# Designing a minibinder for a STAS domain-containing protein

The target is a STAS domain-containing protein from Cytophagales.

Target sequence: MTNKVEIAQDHLLSKSCIKFTFHGKFTTEVCHQAVVEFNKKFQNSPAPFNFLWDCTPMAGFDLAARKEWITFLQSLEGKLGKVNVISDNIVTRGSARLLLKLFGLEGEVYKNYEEILQDKKGVNLNAA

Starting binder: MELDAEKLEKKVRELIVEKTGLGDDPDEAEIEIEEFDDYIEFDVKYGGKRYSVYAEDEDGMIHYTAFEVDEDNNPTFLFKYSELNN

All structures and effects here come from computational predictions, not measurements.

## Trial 1

Q: What does the swap Glu41Trp do to the starting binder?

A: The predicted effect is strongly negative. On the binder's second strand, Glu41 forms a salt bridge with target Lys101. With tryptophan, no reliable complex emerges, perhaps because the ring is too bulky. The starting design remains the running best.

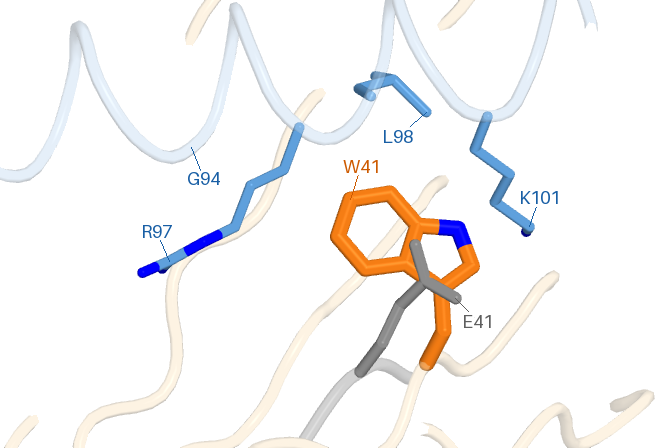
Glu41Trp near target Arg97, Leu98 and Lys101, with the old side chain gray, the new one orange and target residues blue. Each close-up shows one of several predicted models, with close polar atoms joined by dashes; the text counts only contacts that most of the models share.

## Trial 2

Q: How does Asn73Lys, on the fifth strand, fare?

A: Its predicted effect is neutral, so it is not kept. Lysine retains asparagine's contact with target Leu102, adds hydrogen bonds to that residue's backbone and target Arg66, and reaches target Phi­enylalanine 103 (Phe103). Binder Pro75 loses its hold on target Arg66 and Leu98, possibly cancelling the gain.

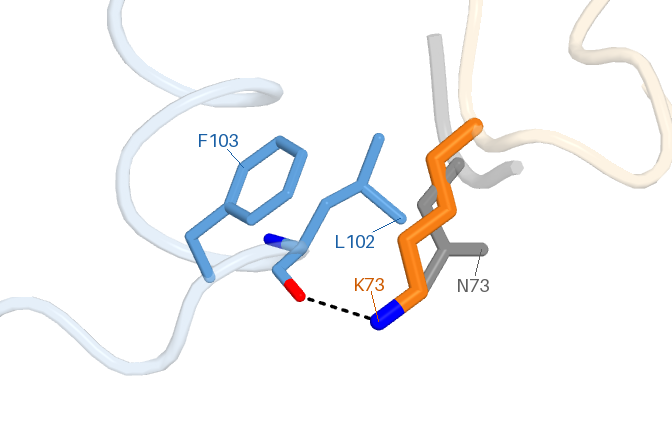
Asn73Lys beside target Leu102 and Phe103.

## Trial 3

Q: What follows from Tyr39Trp/Glu58Ser/Phe77Ala?

A: The predicted effect is negative. Loop residue 39 still rests on target Arg97, but Ser58 gives up salt bridges to target Arg93 and Lys111, and Ala77 no longer reaches target Val91. The binder shifts, and either loss could contribute.

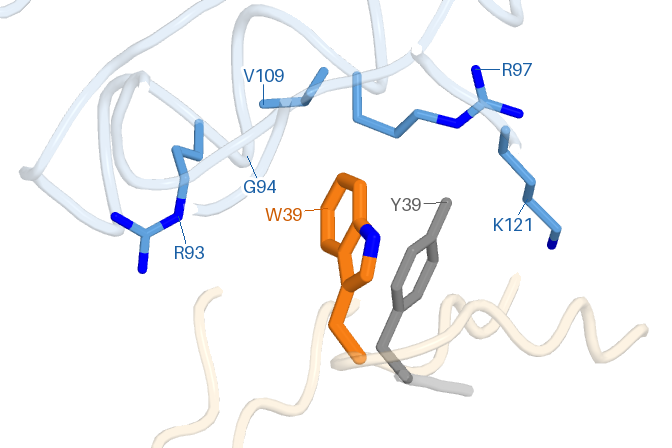
Tyr39Trp near target Arg93, Gly94 and Arg97.

## Trial 4

Q: How does the binder respond to Thr65Ile/Asn73Gly/Pro75Leu?

A: A large negative effect is predicted, and the binder's placement becomes uncertain. The original residues touch target Val91, Leu102, and Arg66 with Leu98, respectively. Changing their shapes may spoil the fit, though no one swap can be blamed.

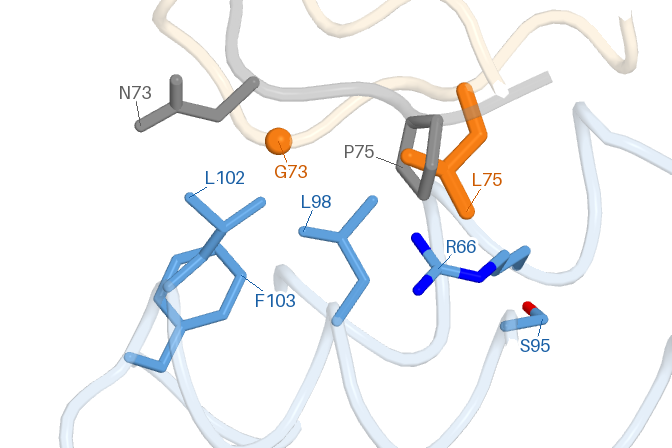
Pro75Leu and Asn73Gly near target Arg66, Leu98 and Leu102.

## Trial 5

Q: What about Asn74Arg/Pro75Ser/Lys80Arg, all on the fifth strand?

A: The predicted effect is strongly negative, with no dependable binding arrangement. Binder Asn74 grazes target Arg66 and Lys67, which might repel an arginine. The binder's Pro75, against target Leu98, and Lys80, against target Ile90, change too, so the cause is unresolved.

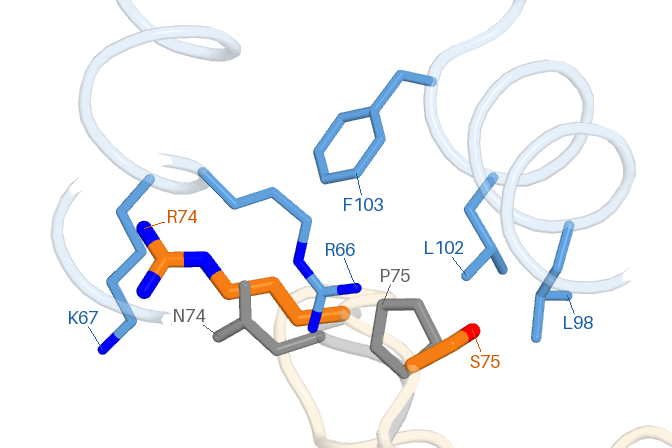
Pro75Ser and Asn74Arg, laid onto the earlier pose, near target Arg66, Lys67 and Leu98.

## Trial 6

Q: What does His63Val/Val69Ala/Phe77Tyr do?

A: Its predicted effect is strongly negative, and no trustworthy complex results. The original residues cover target Ile90, Leu102 and Val91, respectively. Two smaller side chains and an added hydroxyl may suit this nonpolar surface poorly.

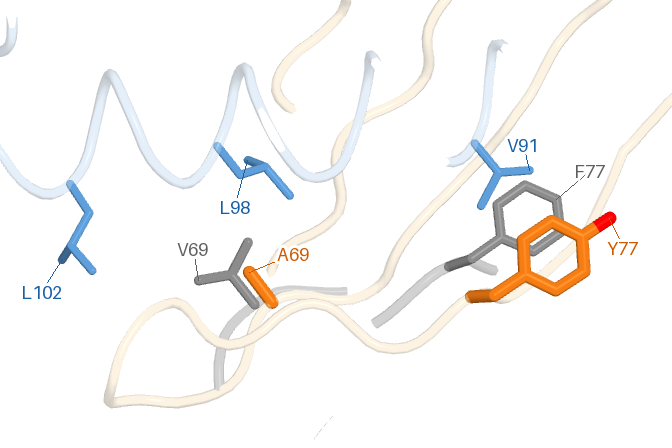
Val69Ala and Phe77Tyr near target Val91, Leu98 and Leu102.

## Trial 7

Q: How does the loop swap Asp38Tyr fare?

A: The predicted effect is negative and large. Binder Asp38 lies near target Glu115, so removing a like charge might seem helpful, yet the binder finds no reliable position. The contacts do not explain this.

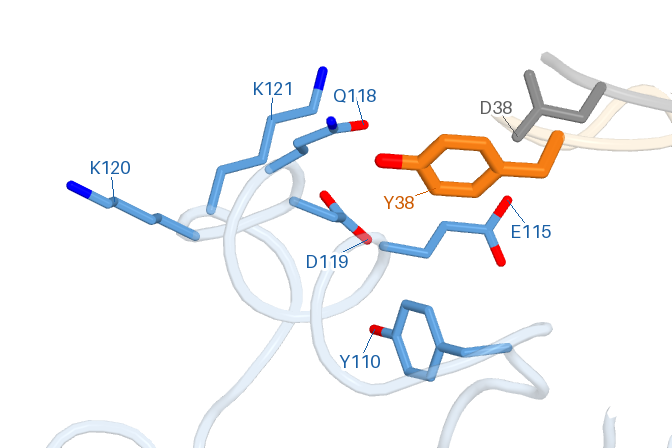
Asp38Tyr near target Tyr110, Glu115 and Gln118.

## Trial 8

Q: What comes of Asp37Tyr/Arg50Lys/Phe67Val?

A: A negative effect is predicted. Tyr37 gains contacts with target Glu115 and Gln118, while Lys50 loses a faint touch on target Leu102. On the fourth strand, Phe67 spans target Val91, Gly94, Ser95 and Leu98, but valine reaches only Val91. The binder shifts, plausibly because that broad cover is gone.

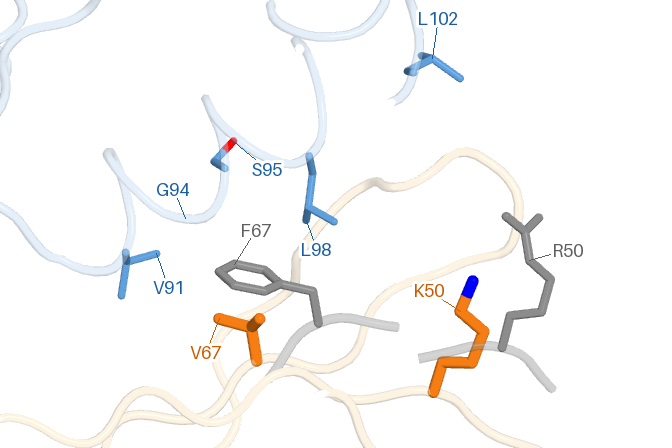
Phe67Val and Arg50Lys near target Val91, Gly94, Ser95, Leu98 and Leu102.

## Trial 9

Q: What happens with Asp37Pro?

A: The predicted effect is neutral, and the starting design is still the running best. Neither side chain steadily touches the target from this loop, which probably explains the tolerance.

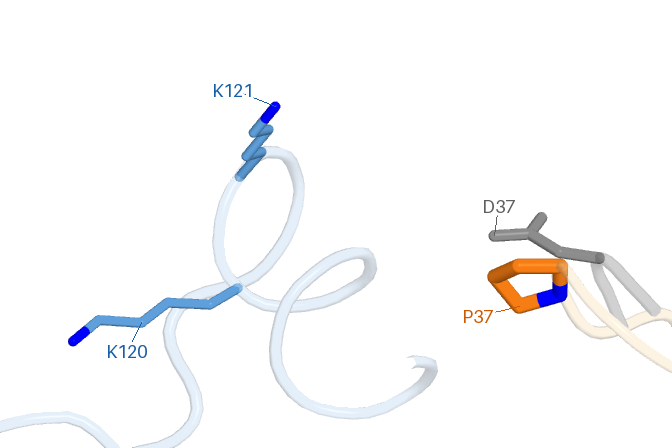
Asp37Pro near target Lys120 and Lys121.

## Trial 10

Q: How does Ser52Lys/Glu56Arg/Glu58Arg, on the third strand, fare?

A: The predicted effect is strongly negative, leaving no credible complex. Binder Glu56 pairs with target Arg93 and Arg97, and binder Glu58 with target Arg93 and Lys111. Arginines probably turn attraction into repulsion, while Lys52 brings a charge beside target Leu98.

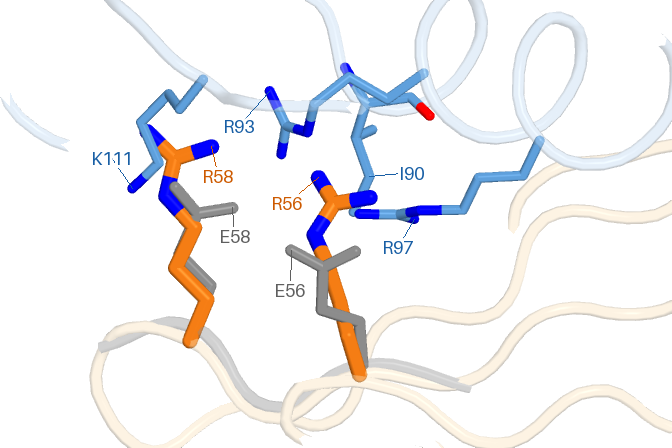
Glu56Arg and Glu58Arg, laid onto the earlier pose, near target Arg93, Arg97 and Lys111.

## Trial 11

Q: What does Ser52Pro/Asn73Asp/Asn74Asp do?

A: Here the predicted effect is negative. Pro52 still touches target Leu98, and Asp74 gains a salt bridge to target Arg66. However, Asp73 leaves target Leu102, binder Phe67 leaves target Val91, and binder Asp43 loses its bridge to target Lys101. These losses may outweigh the gain.

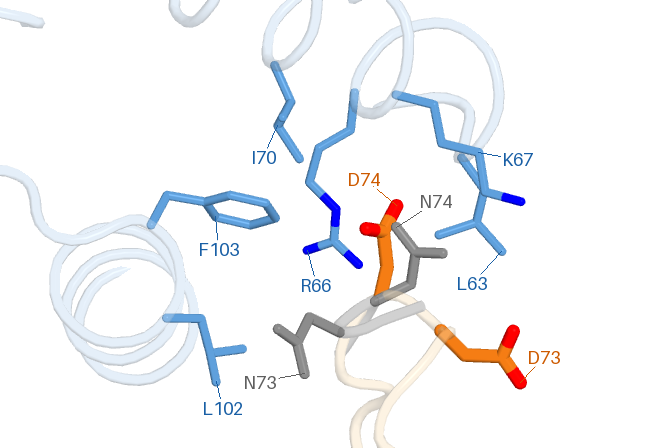
Asn74Asp and Asn73Asp near target Arg66, Lys67 and Leu102.

## Trial 12

Q: How does Lys80Leu, on the fifth strand, fare?

A: The predicted effect is positive, making this the running best. Both side chains lie against target Ile90, but leucine probably suits that nonpolar neighbour better because it carries no charge. Binder Pro75 also gains contact with target Leu99.

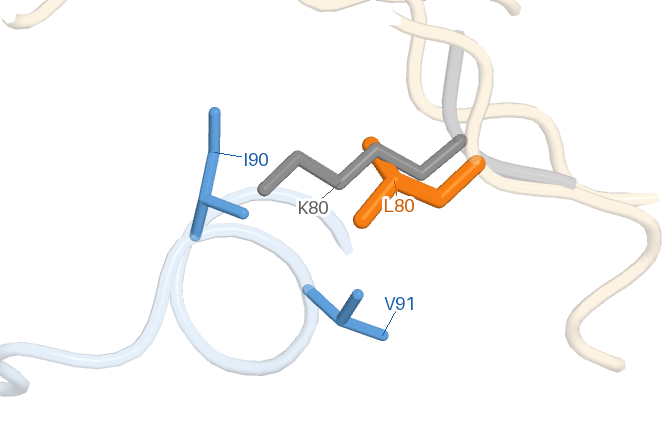
Lys80Leu beside target Ile90 and Val91.

## Trial 13

Q: With Leu80 in place, what does Glu41Met/Thr65Val/Pro75Ala do?

A: Its predicted effect is negative. Met41 touches target Lys101 without the salt bridge, and Val65 adds target Ile90 to its Val91 contact. Ala75 keeps target Leu98 but loses Leu99 and Arg66, including a backbone hydrogen bond. The added packing apparently fails to compensate.

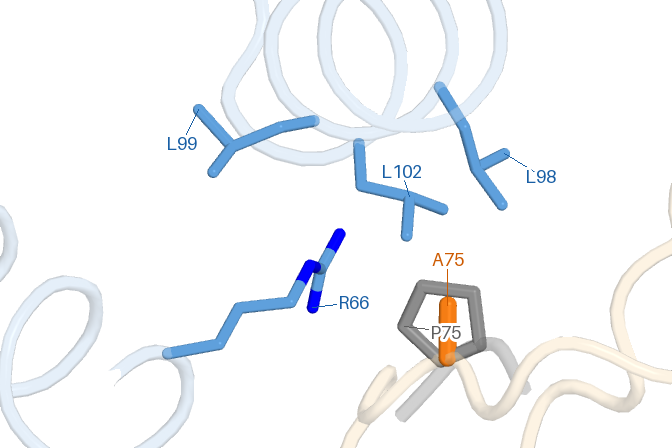
Pro75Ala near target Arg66, Leu98 and Leu99.

## Trial 14

Q: What about Glu41Met/Tyr54Asp/Pro75Ala?

A: The predicted effect is neutral, so the swaps are dropped. Met41 lies along target Arg97 and Lys101, and Ala75 again holds only target Leu98. On the third strand, Tyr54 covers target Gly94, Arg97 and Leu98 and hydrogen-bonds to the Leu98 backbone. Aspartate trades this for a salt bridge to Arg97, which may offset the losses.

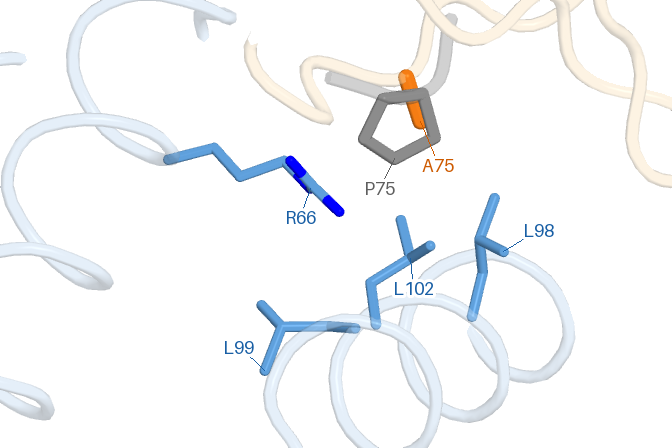
Pro75Ala near target Arg66, Leu98 and Leu102.

## Trial 15

Q: What follows from Glu41Met/Asn73Lys/Pro75Ala?

A: A positive effect is predicted, and these swaps join Leu80 in the running best. Lys73 lies against target Leu102 and Phe103 and hydrogen-bonds to the Leu102 backbone. Met41 and Ala75 retain target Lys101 and Leu98, respectively, although binder Glu41's and Asp43's bridges to Lys101 are gone. Asn73Lys alone was neutral in trial 2, so its value may depend on the accompanying swaps.

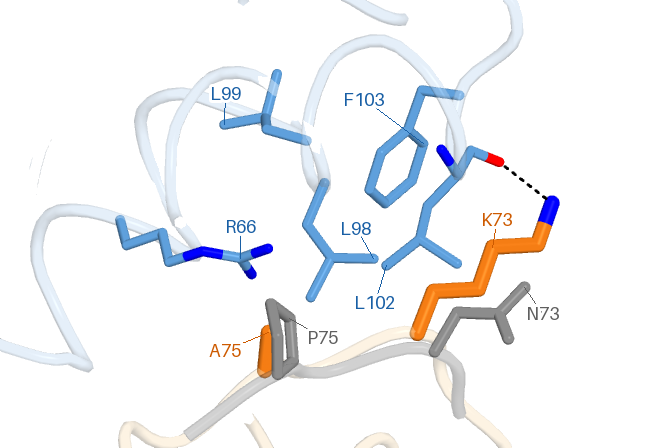
Pro75Ala and Asn73Lys near target Leu98, Leu102 and Phe103.

## Trial 16

Q: How does Asp43Ser, on the second strand, fare?

A: The predicted effect is neutral, and the swap is not kept. Binder Asp43 no longer has a steady target partner, and serine finds none. Binder Glu56 loses its bridge to target Arg93 without evident cost.

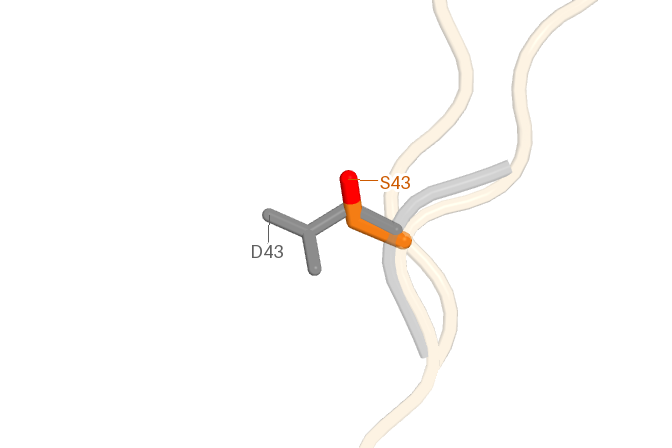
Asp43Ser, with no target residue close enough to draw.

## Trial 17

Q: What does the loop swap Asp24Ala do?

A: A neutral effect is predicted, leaving the running best unchanged. Neither residue contacts the target steadily, so there is probably little to gain or lose.

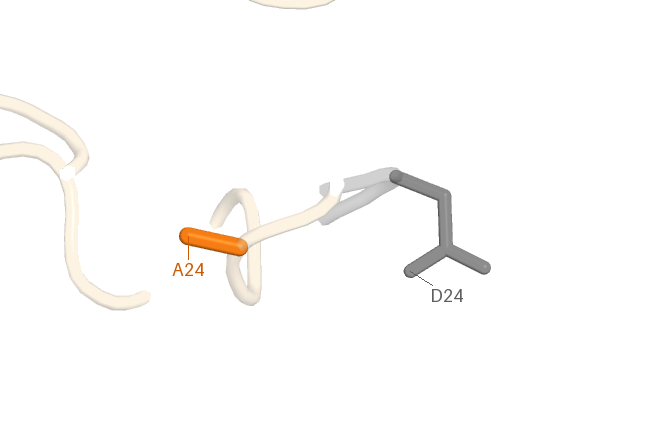
Asp24Ala, with the old binder laid onto the new pose and no target residue close enough to draw.

## Trial 18

Q: What comes of Glu34Arg/Tyr54Phe/Glu56Arg?

A: The predicted effect is strongly negative. Arg34, on the first strand, loses the salt bridge to target Lys101. Phe54 still covers target Arg97 and Leu98 but lacks the hydroxyl for the backbone hydrogen bond. Arg56 gives up bridges to target Arg93 and Arg97 and sits against the latter's like charge. As in trial 10, charge reversal is a likely contributor.

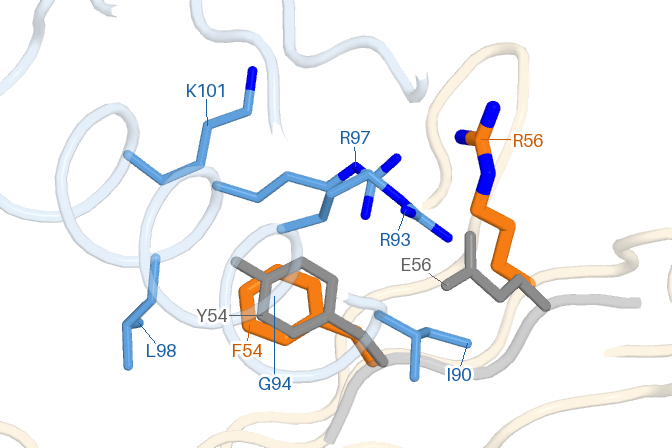
Tyr54Phe and Glu56Arg near target Arg93, Arg97 and Leu98.

## What this target wants

The overall best carries Glu41Met/Asn73Lys/Pro75Ala/Lys80Leu. Relative to the start, the predicted effect is strongly positive, and the interface is modelled with confidence.

Final binder: MELDAEKLEKKVRELIVEKTGLGDDPDEAEIEIEEFDDYIMFDVKYGGKRYSVYAEDEDGMIHYTAFEVDEDKNATFLFLYSELNN

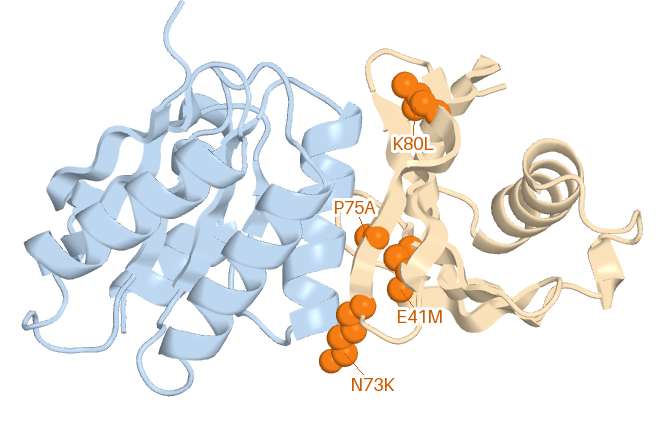
The final complex, with the target pale blue, the binder pale orange and changed side chains as orange spheres.

The predictions favor binder strands that cover the target's helical patch of Ile90, Val91, Leu98 and Leu102. Binder Phe67, Val69, Phe77 and Leu80 supply nonpolar cover, supported by Ser52, Tyr54, His63 and Thr65. Leucine at 80 is the only gain traced to a single swap.

Around this patch, the predictions favor acidic binder residues: Glu56 and Glu58 facing target Arg93, Arg97 and Lys111, and Glu34 facing target Lys101. Binder Lys73, reaching target Leu102 and Phe103, is favored in combination with Met41 and Ala75.

On the binder, they argue against tryptophan at 41 and tyrosine at 38. Less certainly, since these swaps came in groups, they also discourage positive charges at 34, 56 and 58 and small side chains at 67, 69 and 77.